Scientist: The target is the transcription antitermination protein NusB: MPRERFTDLRRKGRVAALQSLYAADVRGNFAESSLEWLAEDEQLPERAMSFAQELVEGVLARSQALDQVIQQFAPAWPVAQLAPVDRNILRIALLELLHNPDTPDKTAINEAVELAKVFGSDNSSKFVNGVLGSVIGNREVAYLATVGSQI

The starting design is a 63-residue minibinder: MTREEYNKQLDEVMAQYVEKLKAGKISEADFEKAERKIVKQRFPEGEIDEEVLAALQEFLAAH

The two are predicted to dock like this:
């Protein structure tokens, strides 16, 4: 099928991951059922659900390390004071940039900016783009921070 | 209201439901019902629904 169908599936997966991570963030824990009822409510294709689950698992496994990267490259604001949507957009994008070889850098950044435009505040997309641009300029430092914290 | 203002109020309402759940003032089942509605409204492709927001706020005030 055409390129747009595969792009649509991955975008749907990122939206579902964001919704689930938003709920987990505000709740203070991850409820596995959130992806299940999101899949039902949104009628997610299996491949979109599989990608969403991959993103959620990756972010949750690295959440503290990803937040430290966000804090390092957005020093003006404590990560805990960011809007939950902005924080979790950045977590997903950083996971893809630093740990998913199948996502091109431009795709990870563009998708994060689009999520911020649709679901964030008026300034979210500019903020997200600025943080991710800074991370790309210092990729090895950011990557090592995420690997080192797994110990 | 604007989409940005609506989203901000949904974020605040979500936090208040979490507080009520932790305090034992609402059940897990009631929390999940509210959670699903809040997430649906927070990430919609559709229009703002001020009646849903008002209903969520009324439930908080009663509990």
């Amino acid at each position: 099928m055409p390129r747009e169908r595969f792009t649509d599936l991955r975008r749907k997966g990122r939206v579902a991951a964001l919704q689930s991570l938003y709920a987990a963030d505000v709740r203070g824990n991850f409820a596995e059922s959130s992806l299940e009822w999101l899949a039902e409510d949104e009628q997610l294709p299996e491949r979109a659900m599989s990608f969403a689950q991959e993103l959620v698992e990756g972010v949750l496994a690295r959440s503290q390390a990803l937040d430290q990267v966000i804090q390092q490259f957005a020093p003006a604001w404590p990560v805990a004071q960011l809007a939950p949507v902005d924080r979790n957009i950045l977590r997903i994008a950083l996971l893809e940039l630093l740990h998913n070889p199948d996502t091109p850098d431009k795709t990870a950044i563009n998708e994060a900016v689009e999520l911020a435009k649709v679901f964030g505040s008026d300034n979210s997309s500019k903020f997200v783009n600025g943080v991710l641009g800074s991370v790309i300029g210092n990729r090895e430092v950011a990557y090592l921070a995420t690997v080192g914290s797994q110990i | 209201m604007t989409r940005e203002e609506y989203n901000k109020q949904l974020d605040e309402v979500m936090a208040q439901y979490v507080e009520k759940l932790k305090a034992g003032k609402i059940s897990e089942a009631d929390f999940e019902k509210a959670e699903r509605k809040i997430v649906k409204q927070r990430f919609p492709e559709g229009e703002i629904d001020e009646e849903v927001l008002a209903a969520l706020q009324e439930f908080l005030a009663a509990h």

Where does it sit?

Colleague: On a mostly helical surface. Binder helices 1 and 2 cover NusB Gln19, Tyr22, Ala23, Val26, Arg27 and Trp37, and the loop after them reaches NusB Val85 and Phe119. The start of helix 1 meets the target loop from Gly120 to Asp122. All structures and binding effects here are model predictions, so experiments might show something different.

Scientist: With that design as the parent sequence, what does E35K do? Binder Glu35, in helix 2, forms a salt bridge with NusB Arg27 and rests against Trp37.

Colleague: It is predicted to be strongly deleterious, and the variant has no reliable binding position. Lysine probably replaces attraction to the target's arginine with repulsion.

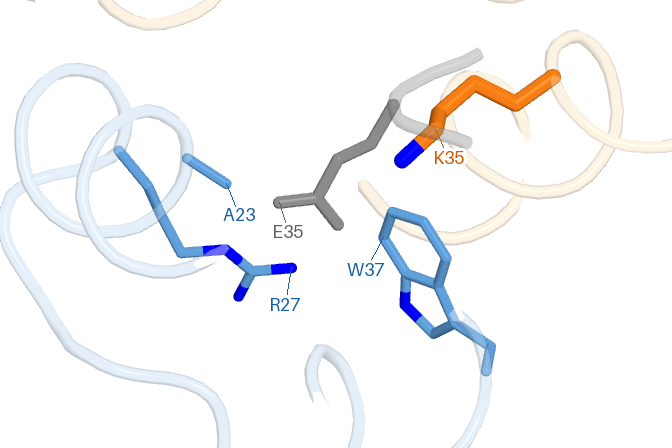
E35K is overlaid on the parent pose near NusB Ala23, Arg27 and Trp37, with the old side chain gray, the new one orange and target residues blue. Only one of the repeated predictions is pictured each time, with dashes for its possible hydrogen bonds; a bond that most other predictions lack is treated as absent in the text.

Scientist: What about A29K? Binder Ala29, also in helix 2, has no stable contact with NusB.

Colleague: The variant scores far below the parent sequence. The lysine finds no lasting partner either, so the contacts don't explain the drop.

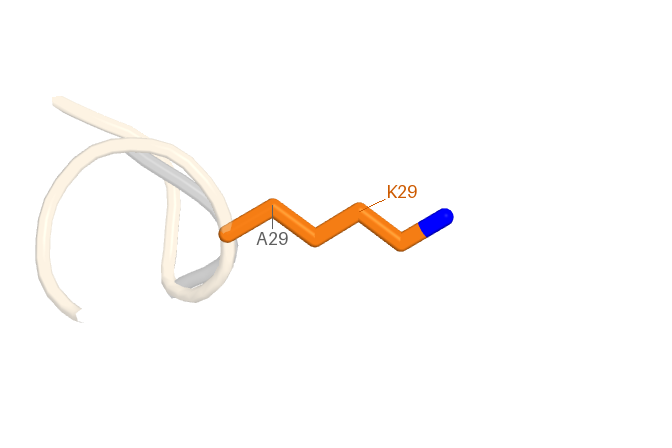
A29K is shown with no target residue close enough to draw.

Scientist: And E4R/F31K/I38K? Binder Glu4, in helix 1, touches NusB Ser121 and hydrogen-bonds to the backbone of Asp122, despite their like charges. In helix 2, Phe31 lies against NusB Arg27, and Ile38 grazes NusB Tyr22.

Colleague: Together they are predicted to diminish binding sharply, leaving no dependable pose. Arginine might suit the target's Asp122, but the lysines replace hydrophobic side chains, one beside a positive charge. No single mutation can be blamed.

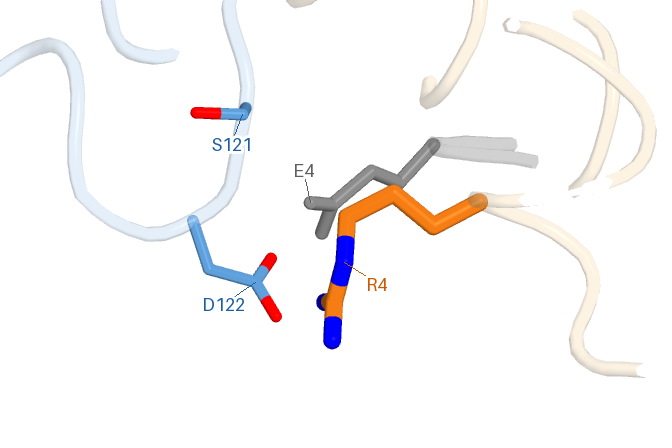
E4R is overlaid on the parent pose beside NusB Ser121 and Asp122.

Scientist: How does E28N fare? Binder Glu28, in helix 2, also forms a salt bridge with NusB Arg27.

Colleague: It is predicted to bind much more weakly. The shorter, neutral asparagine makes no persistent contact, suggesting that negative charge near that arginine helps this parent sequence.

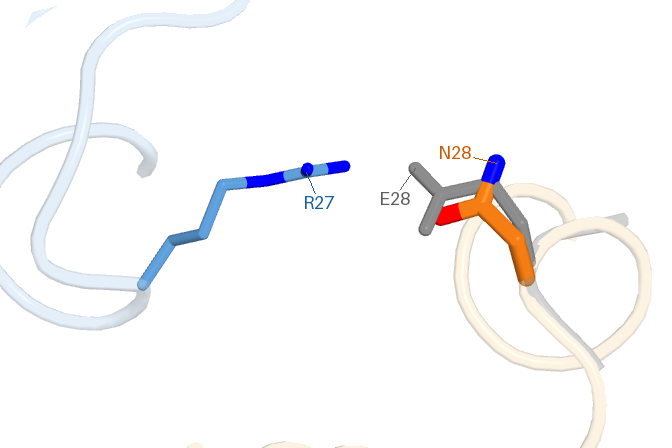
E28N is shown with NusB Arg27.

Scientist: I38F puts a ring where binder Ile38 only brushes NusB Tyr22. What happens?

Colleague: It scores below the parent sequence. The ring does pack against Tyr22, and helix 2 gains contacts with NusB Trp37 and Ala23, but helix 1 loses packing against NusB Ser121, Tyr22 and Ala23. The extra bulk may seat one helix at the other's expense.

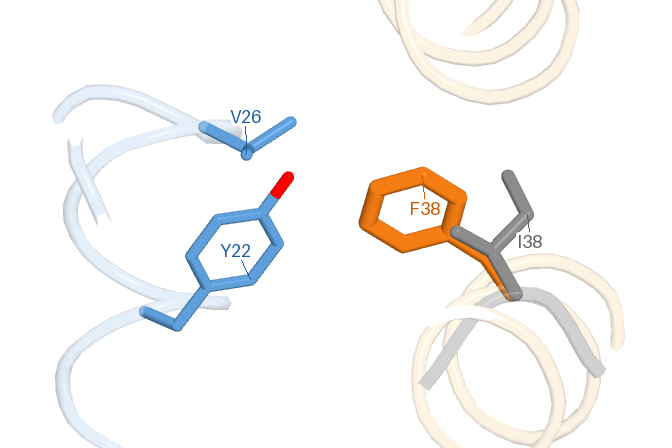
I38F is shown beside NusB Tyr22 and Val26.

Scientist: Consider N7Y/M14V/E32G. In binder helix 1, Asn7 skims NusB Phe119, and Met14 packs against NusB Ala23 and Val26. Glu32, in helix 2, hardly reaches NusB Ser33 and Trp37.

Colleague: The combination is predicted to be highly deleterious. The tyrosine makes only glancing contacts, the valine keeps NusB Val26 but loses Ala23, and the glycine has no steady partner. Reduced packing and a more flexible helix 2 could both contribute.

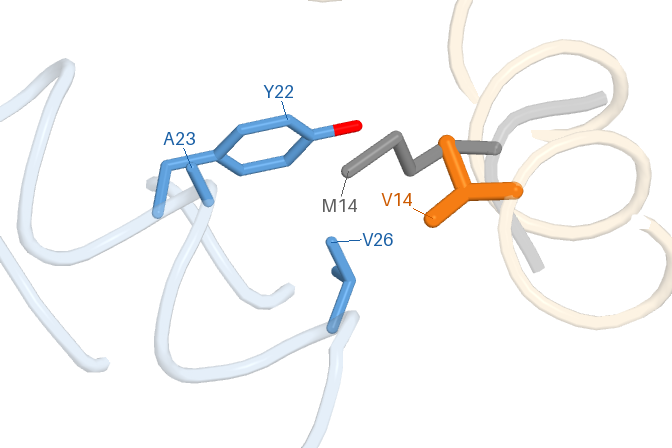
M14V is shown with NusB Tyr22, Ala23 and Val26.

Scientist: What of E28N/E35V/F43K? Both binder glutamates pair with NusB Arg27, while Phe43, in the binder's loop, nestles among NusB Leu18, Gln19, Tyr22, Val85 and Phe119.

Colleague: This variant scores far below the parent sequence and cannot be placed with confidence. It removes the acidic partners of Arg27 and brings a charge to a largely hydrophobic patch, either of which could be costly.

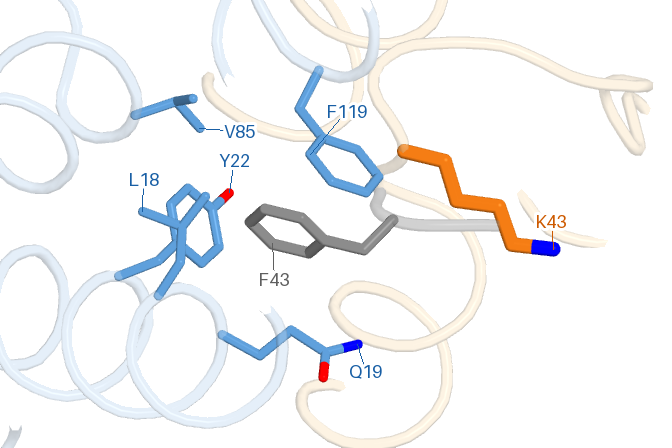
F43K is overlaid on the parent pose among NusB Leu18, Gln19, Tyr22, Val85 and Phe119.

Scientist: And N7R/E35K/I48L? Binder Asn7 grazes NusB Phe119, binder Glu35 meets NusB Arg27 and Trp37, and Ile48, in the binder's loop, has no stable target contact.

Colleague: Predicted binding is much weaker, with no convincing pose. E35K does similar damage alone, so it may suffice here, and we learn little about the other mutations.

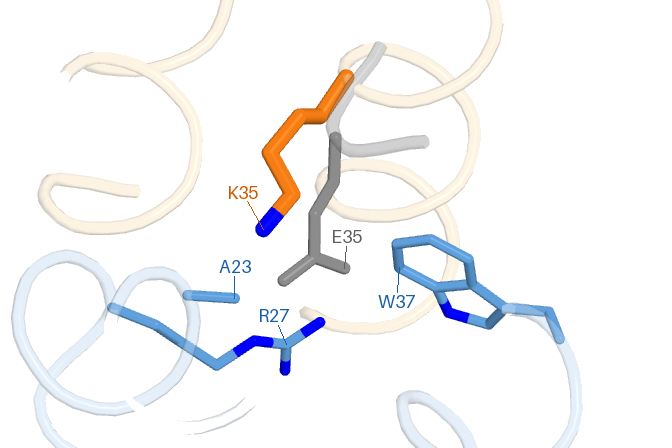
E35K is overlaid on the parent pose near NusB Ala23, Arg27 and Trp37.

Scientist: What does L10Y do? Binder Leu10, in helix 1, lightly touches NusB Tyr22.

Colleague: It is predicted to diminish binding greatly, and the binder's placement becomes uncertain. There may be too little room for a large, rigid ring there.

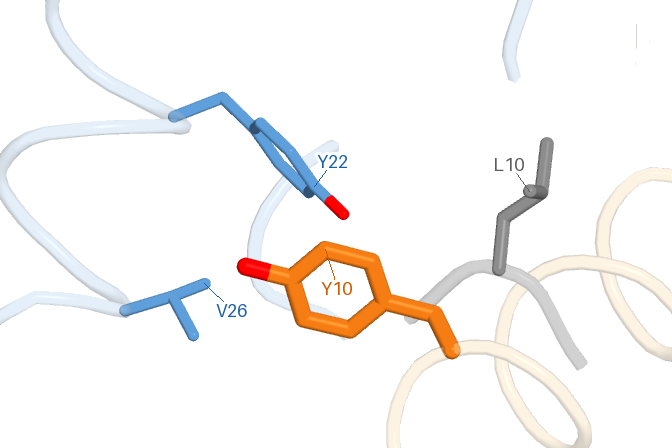
L10Y is overlaid on the parent pose beside NusB Tyr22 and Val26.

Scientist: How about M14I, where the binder's methionine lies on NusB Ala23 and Val26?

Colleague: That is predicted to be deleterious. Isoleucine contacts NusB Tyr22 and Val26 but not Ala23, and binder Val18 loses contact with NusB Arg27. A side chain that branches near the backbone may cover this patch poorly.

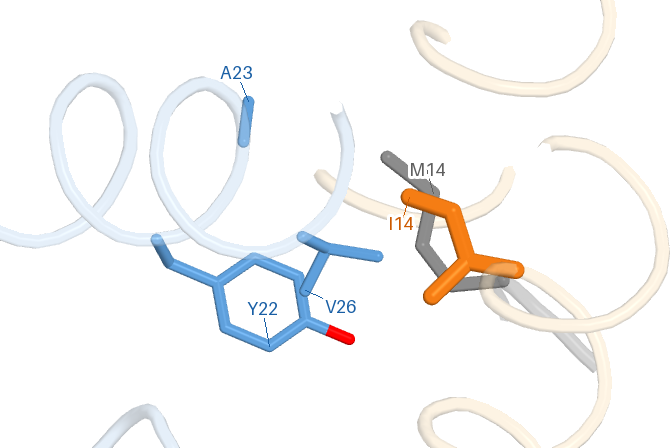
M14I is shown with NusB Tyr22, Ala23 and Val26.

Scientist: Y17F/K37L/V52I changes a residue in each binder helix, none in steady contact with NusB. What is the result?

Colleague: It scores below the parent sequence. The new side chains also stay off the target, but binder Glu28 loses its salt bridge to NusB Arg27, perhaps through a change in how the helices pack.

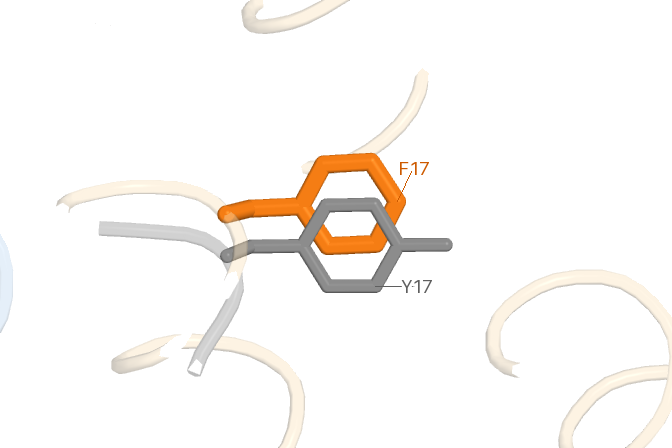
Y17F is shown with no target residue near enough to draw.

Scientist: And L10V/M14F/E35A? The original residues respectively brush NusB Tyr22, cover its Ala23 and Val26, and engage its Arg27 and Trp37.

Colleague: The variant is predicted to bind far more weakly, and no reliable pose emerges. Losing the salt bridge from binder Glu35 is a plausible cause, though the mutations aren't separated here.

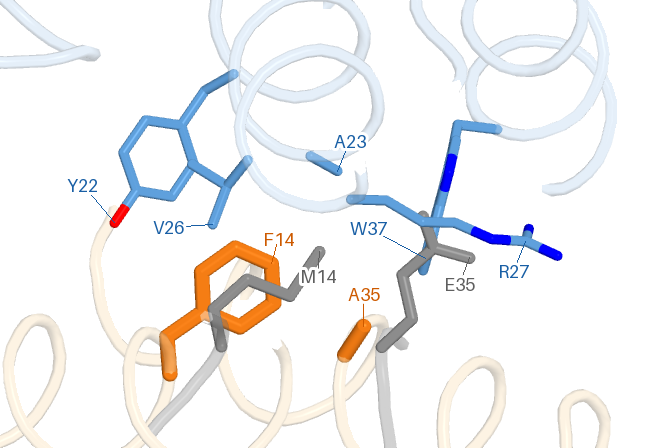
M14F and E35A are shown with NusB Tyr22, Ala23, Val26, Arg27 and Trp37.

Scientist: What about N7T, where binder Asn7 just reaches NusB Phe119?

Colleague: It is predicted to diminish binding. Threonine holds no target contact, and binder Val18 comes away from NusB Arg27. Its short reach or poorer fit in a helix may be responsible.

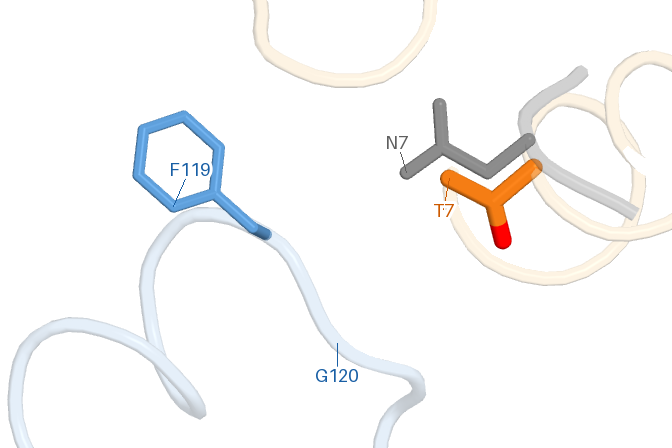
N7T is shown near NusB Phe119 and Gly120.

Scientist: Take N7R/L10I/F43L. Binder Asn7 and Leu10 graze NusB Phe119 and Tyr22 respectively, and binder Phe43 sits against NusB Leu18, Gln19, Tyr22, Val85 and Phe119.

Colleague: This is predicted to be beneficial, and it becomes the parent sequence. The pose shifts. Binder Arg7 packs against NusB Val85, Gly120 and Ser121 and hydrogen-bonds to the backbone of Phe119. Binder Ile10 still only skims NusB Tyr22, while binder Leu43 gives up the ring's packing and makes a backbone-to-backbone hydrogen bond with NusB Val118.

Elsewhere, binder Val39 gains a backbone hydrogen bond to NusB Gln19, and binder Arg36 loses its salt bridge with NusB Asp41. Arginine's length and hydrogen-bond donors probably suit the exposed backbone where the target helix ends, but the credit belongs to the set.

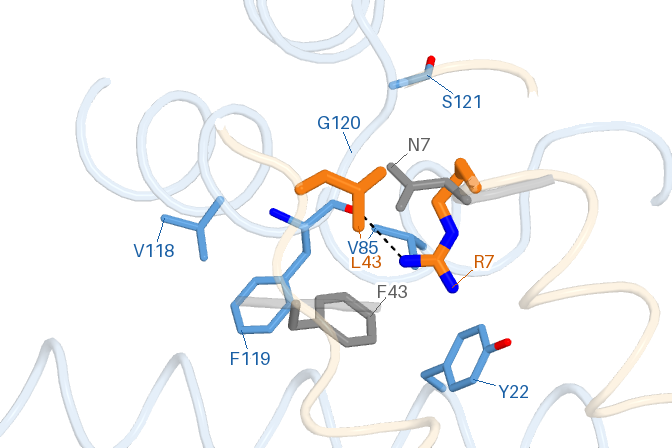
F43L and N7R are shown with the old binder overlaid on the new pose, near NusB Tyr22, Val85, Val118, Phe119, Gly120 and Ser121.

Scientist: On that background, what does M14F do? Binder Met14 now touches NusB Tyr22, Ala23 and Val26.

Colleague: It is predicted to boost binding and is carried into the parent sequence. Phenylalanine keeps the same partners, and binder Asp11 gains contact with NusB Pro84, although binder Glu35 and Pro44 lose some packing. A flat, less flexible ring may cover this hydrophobic patch better. The drop with L10V/M14F/E35A thus probably reflects the accompanying mutations or the earlier background.

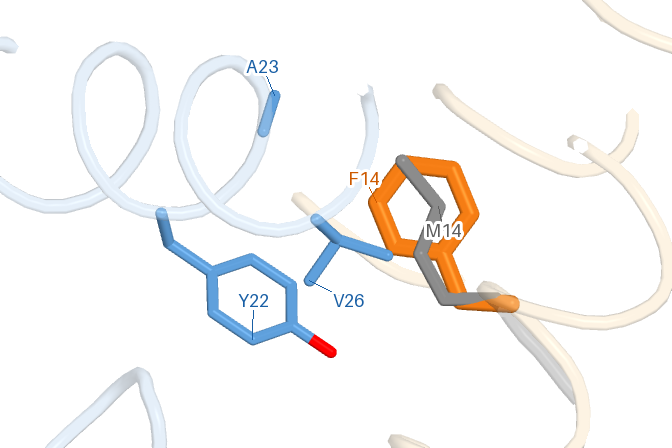
M14F is shown with NusB Tyr22, Ala23 and Val26.

Scientist: And R7I/F14W/R42L? Binder Arg7 has the contacts you describe, plus a hydrogen bond to NusB Tyr22. Binder Phe14 covers NusB Tyr22, Ala23 and Val26, and Arg42, in the binder's loop, leans on NusB Val118 and Phe119.

Colleague: It scores far below the parent sequence, with no trustworthy pose. Isoleucine cannot make arginine's side-chain hydrogen bonds, tryptophan may be too large, and leucine has less reach. Any of these could matter.

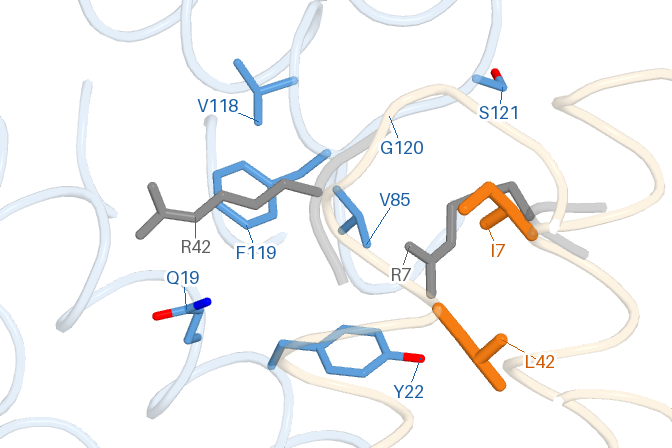
R7I and R42L are shown with NusB Gln19, Tyr22, Val85 and Val118 through Ser121.

Scientist: How does F31M fare? Binder Phe31 rests against NusB Arg27.

Colleague: It is predicted to bind more weakly. Methionine scarcely meets Arg27, suggesting that an aromatic face better suits the arginine's flat, charged end. Salt bridges gained from binder Arg3 to NusB Asp122 and from binder Glu28 to NusB Arg27 apparently don't compensate.

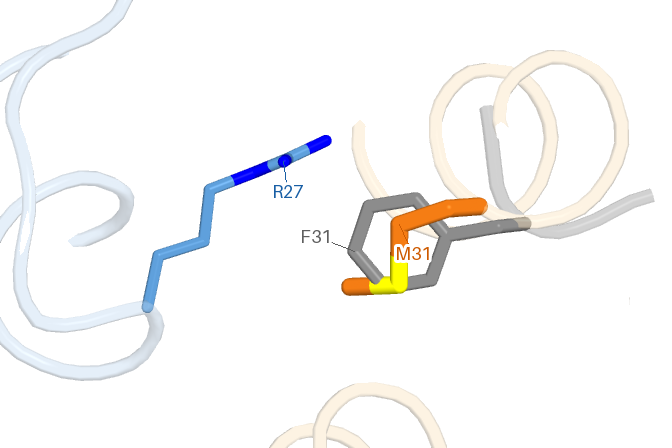
F31M is shown beside NusB Arg27.

Scientist: What about E35R? Binder Glu35 still forms its salt bridge with NusB Arg27.

Colleague: The mutation is predicted to be strongly deleterious, leaving the pose unresolved. As with lysine, the likely cause is a lost salt bridge compounded by repulsion.

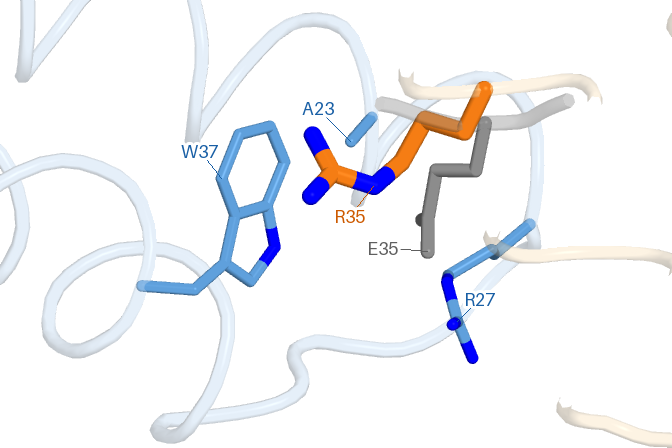
E35R is overlaid on the parent pose near NusB Ala23, Arg27 and Trp37.

Scientist: Which design is best overall?

Colleague: The one carrying N7R/L10I/M14F/F43L, which scores far above the starting design and has a confidently predicted interface. Its sequence is: MTREEYRKQIDEVFAQYVEKLKAGKISEADFEKAERKIVKQRLPEGEIDEEVLAALQEFLAAH

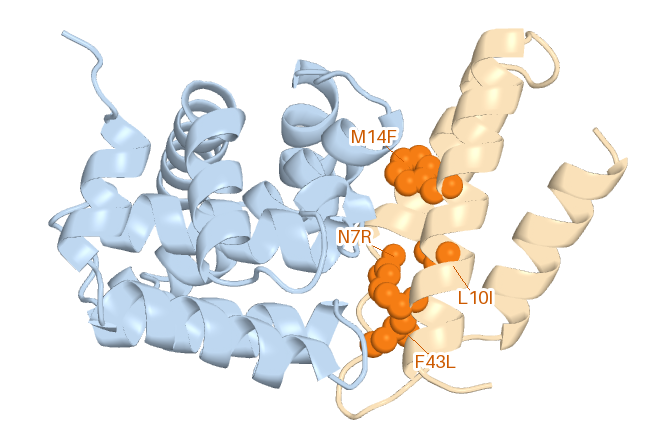
The whole final complex shows NusB in pale blue and the binder in pale orange, with side chains that differ from the start as orange spheres.

Scientist: So what does NusB want from a binder?

Colleague: Around NusB Arg27, the predictions favor an acid and an aromatic ring, supplied by binder Glu35 and Phe31. Every variant replacing Glu35 scores far lower. Binder Glu28 also seems worth keeping, although its salt bridge is absent from the final interface.

Over NusB Tyr22, Ala23 and Val26, they favor hydrophobic cover from binder Phe14, Val18, Ile38 and Val39, with binder Asp11 hydrogen-bonding to the tyrosine. Along NusB Lys117 to Gly120, the best design bonds to the target's backbone, using binder Arg3, Arg7 and the backbone of Leu43, though their separate contributions are unknown.

The predictions argue against positive charge at binder position 35, lysine at 29, valine or isoleucine at 14, and methionine at 31. Aromatic bulk has to be placed with care: phenylalanine is favored at 14 but not at 38, and tyrosine is strongly disfavored at 10.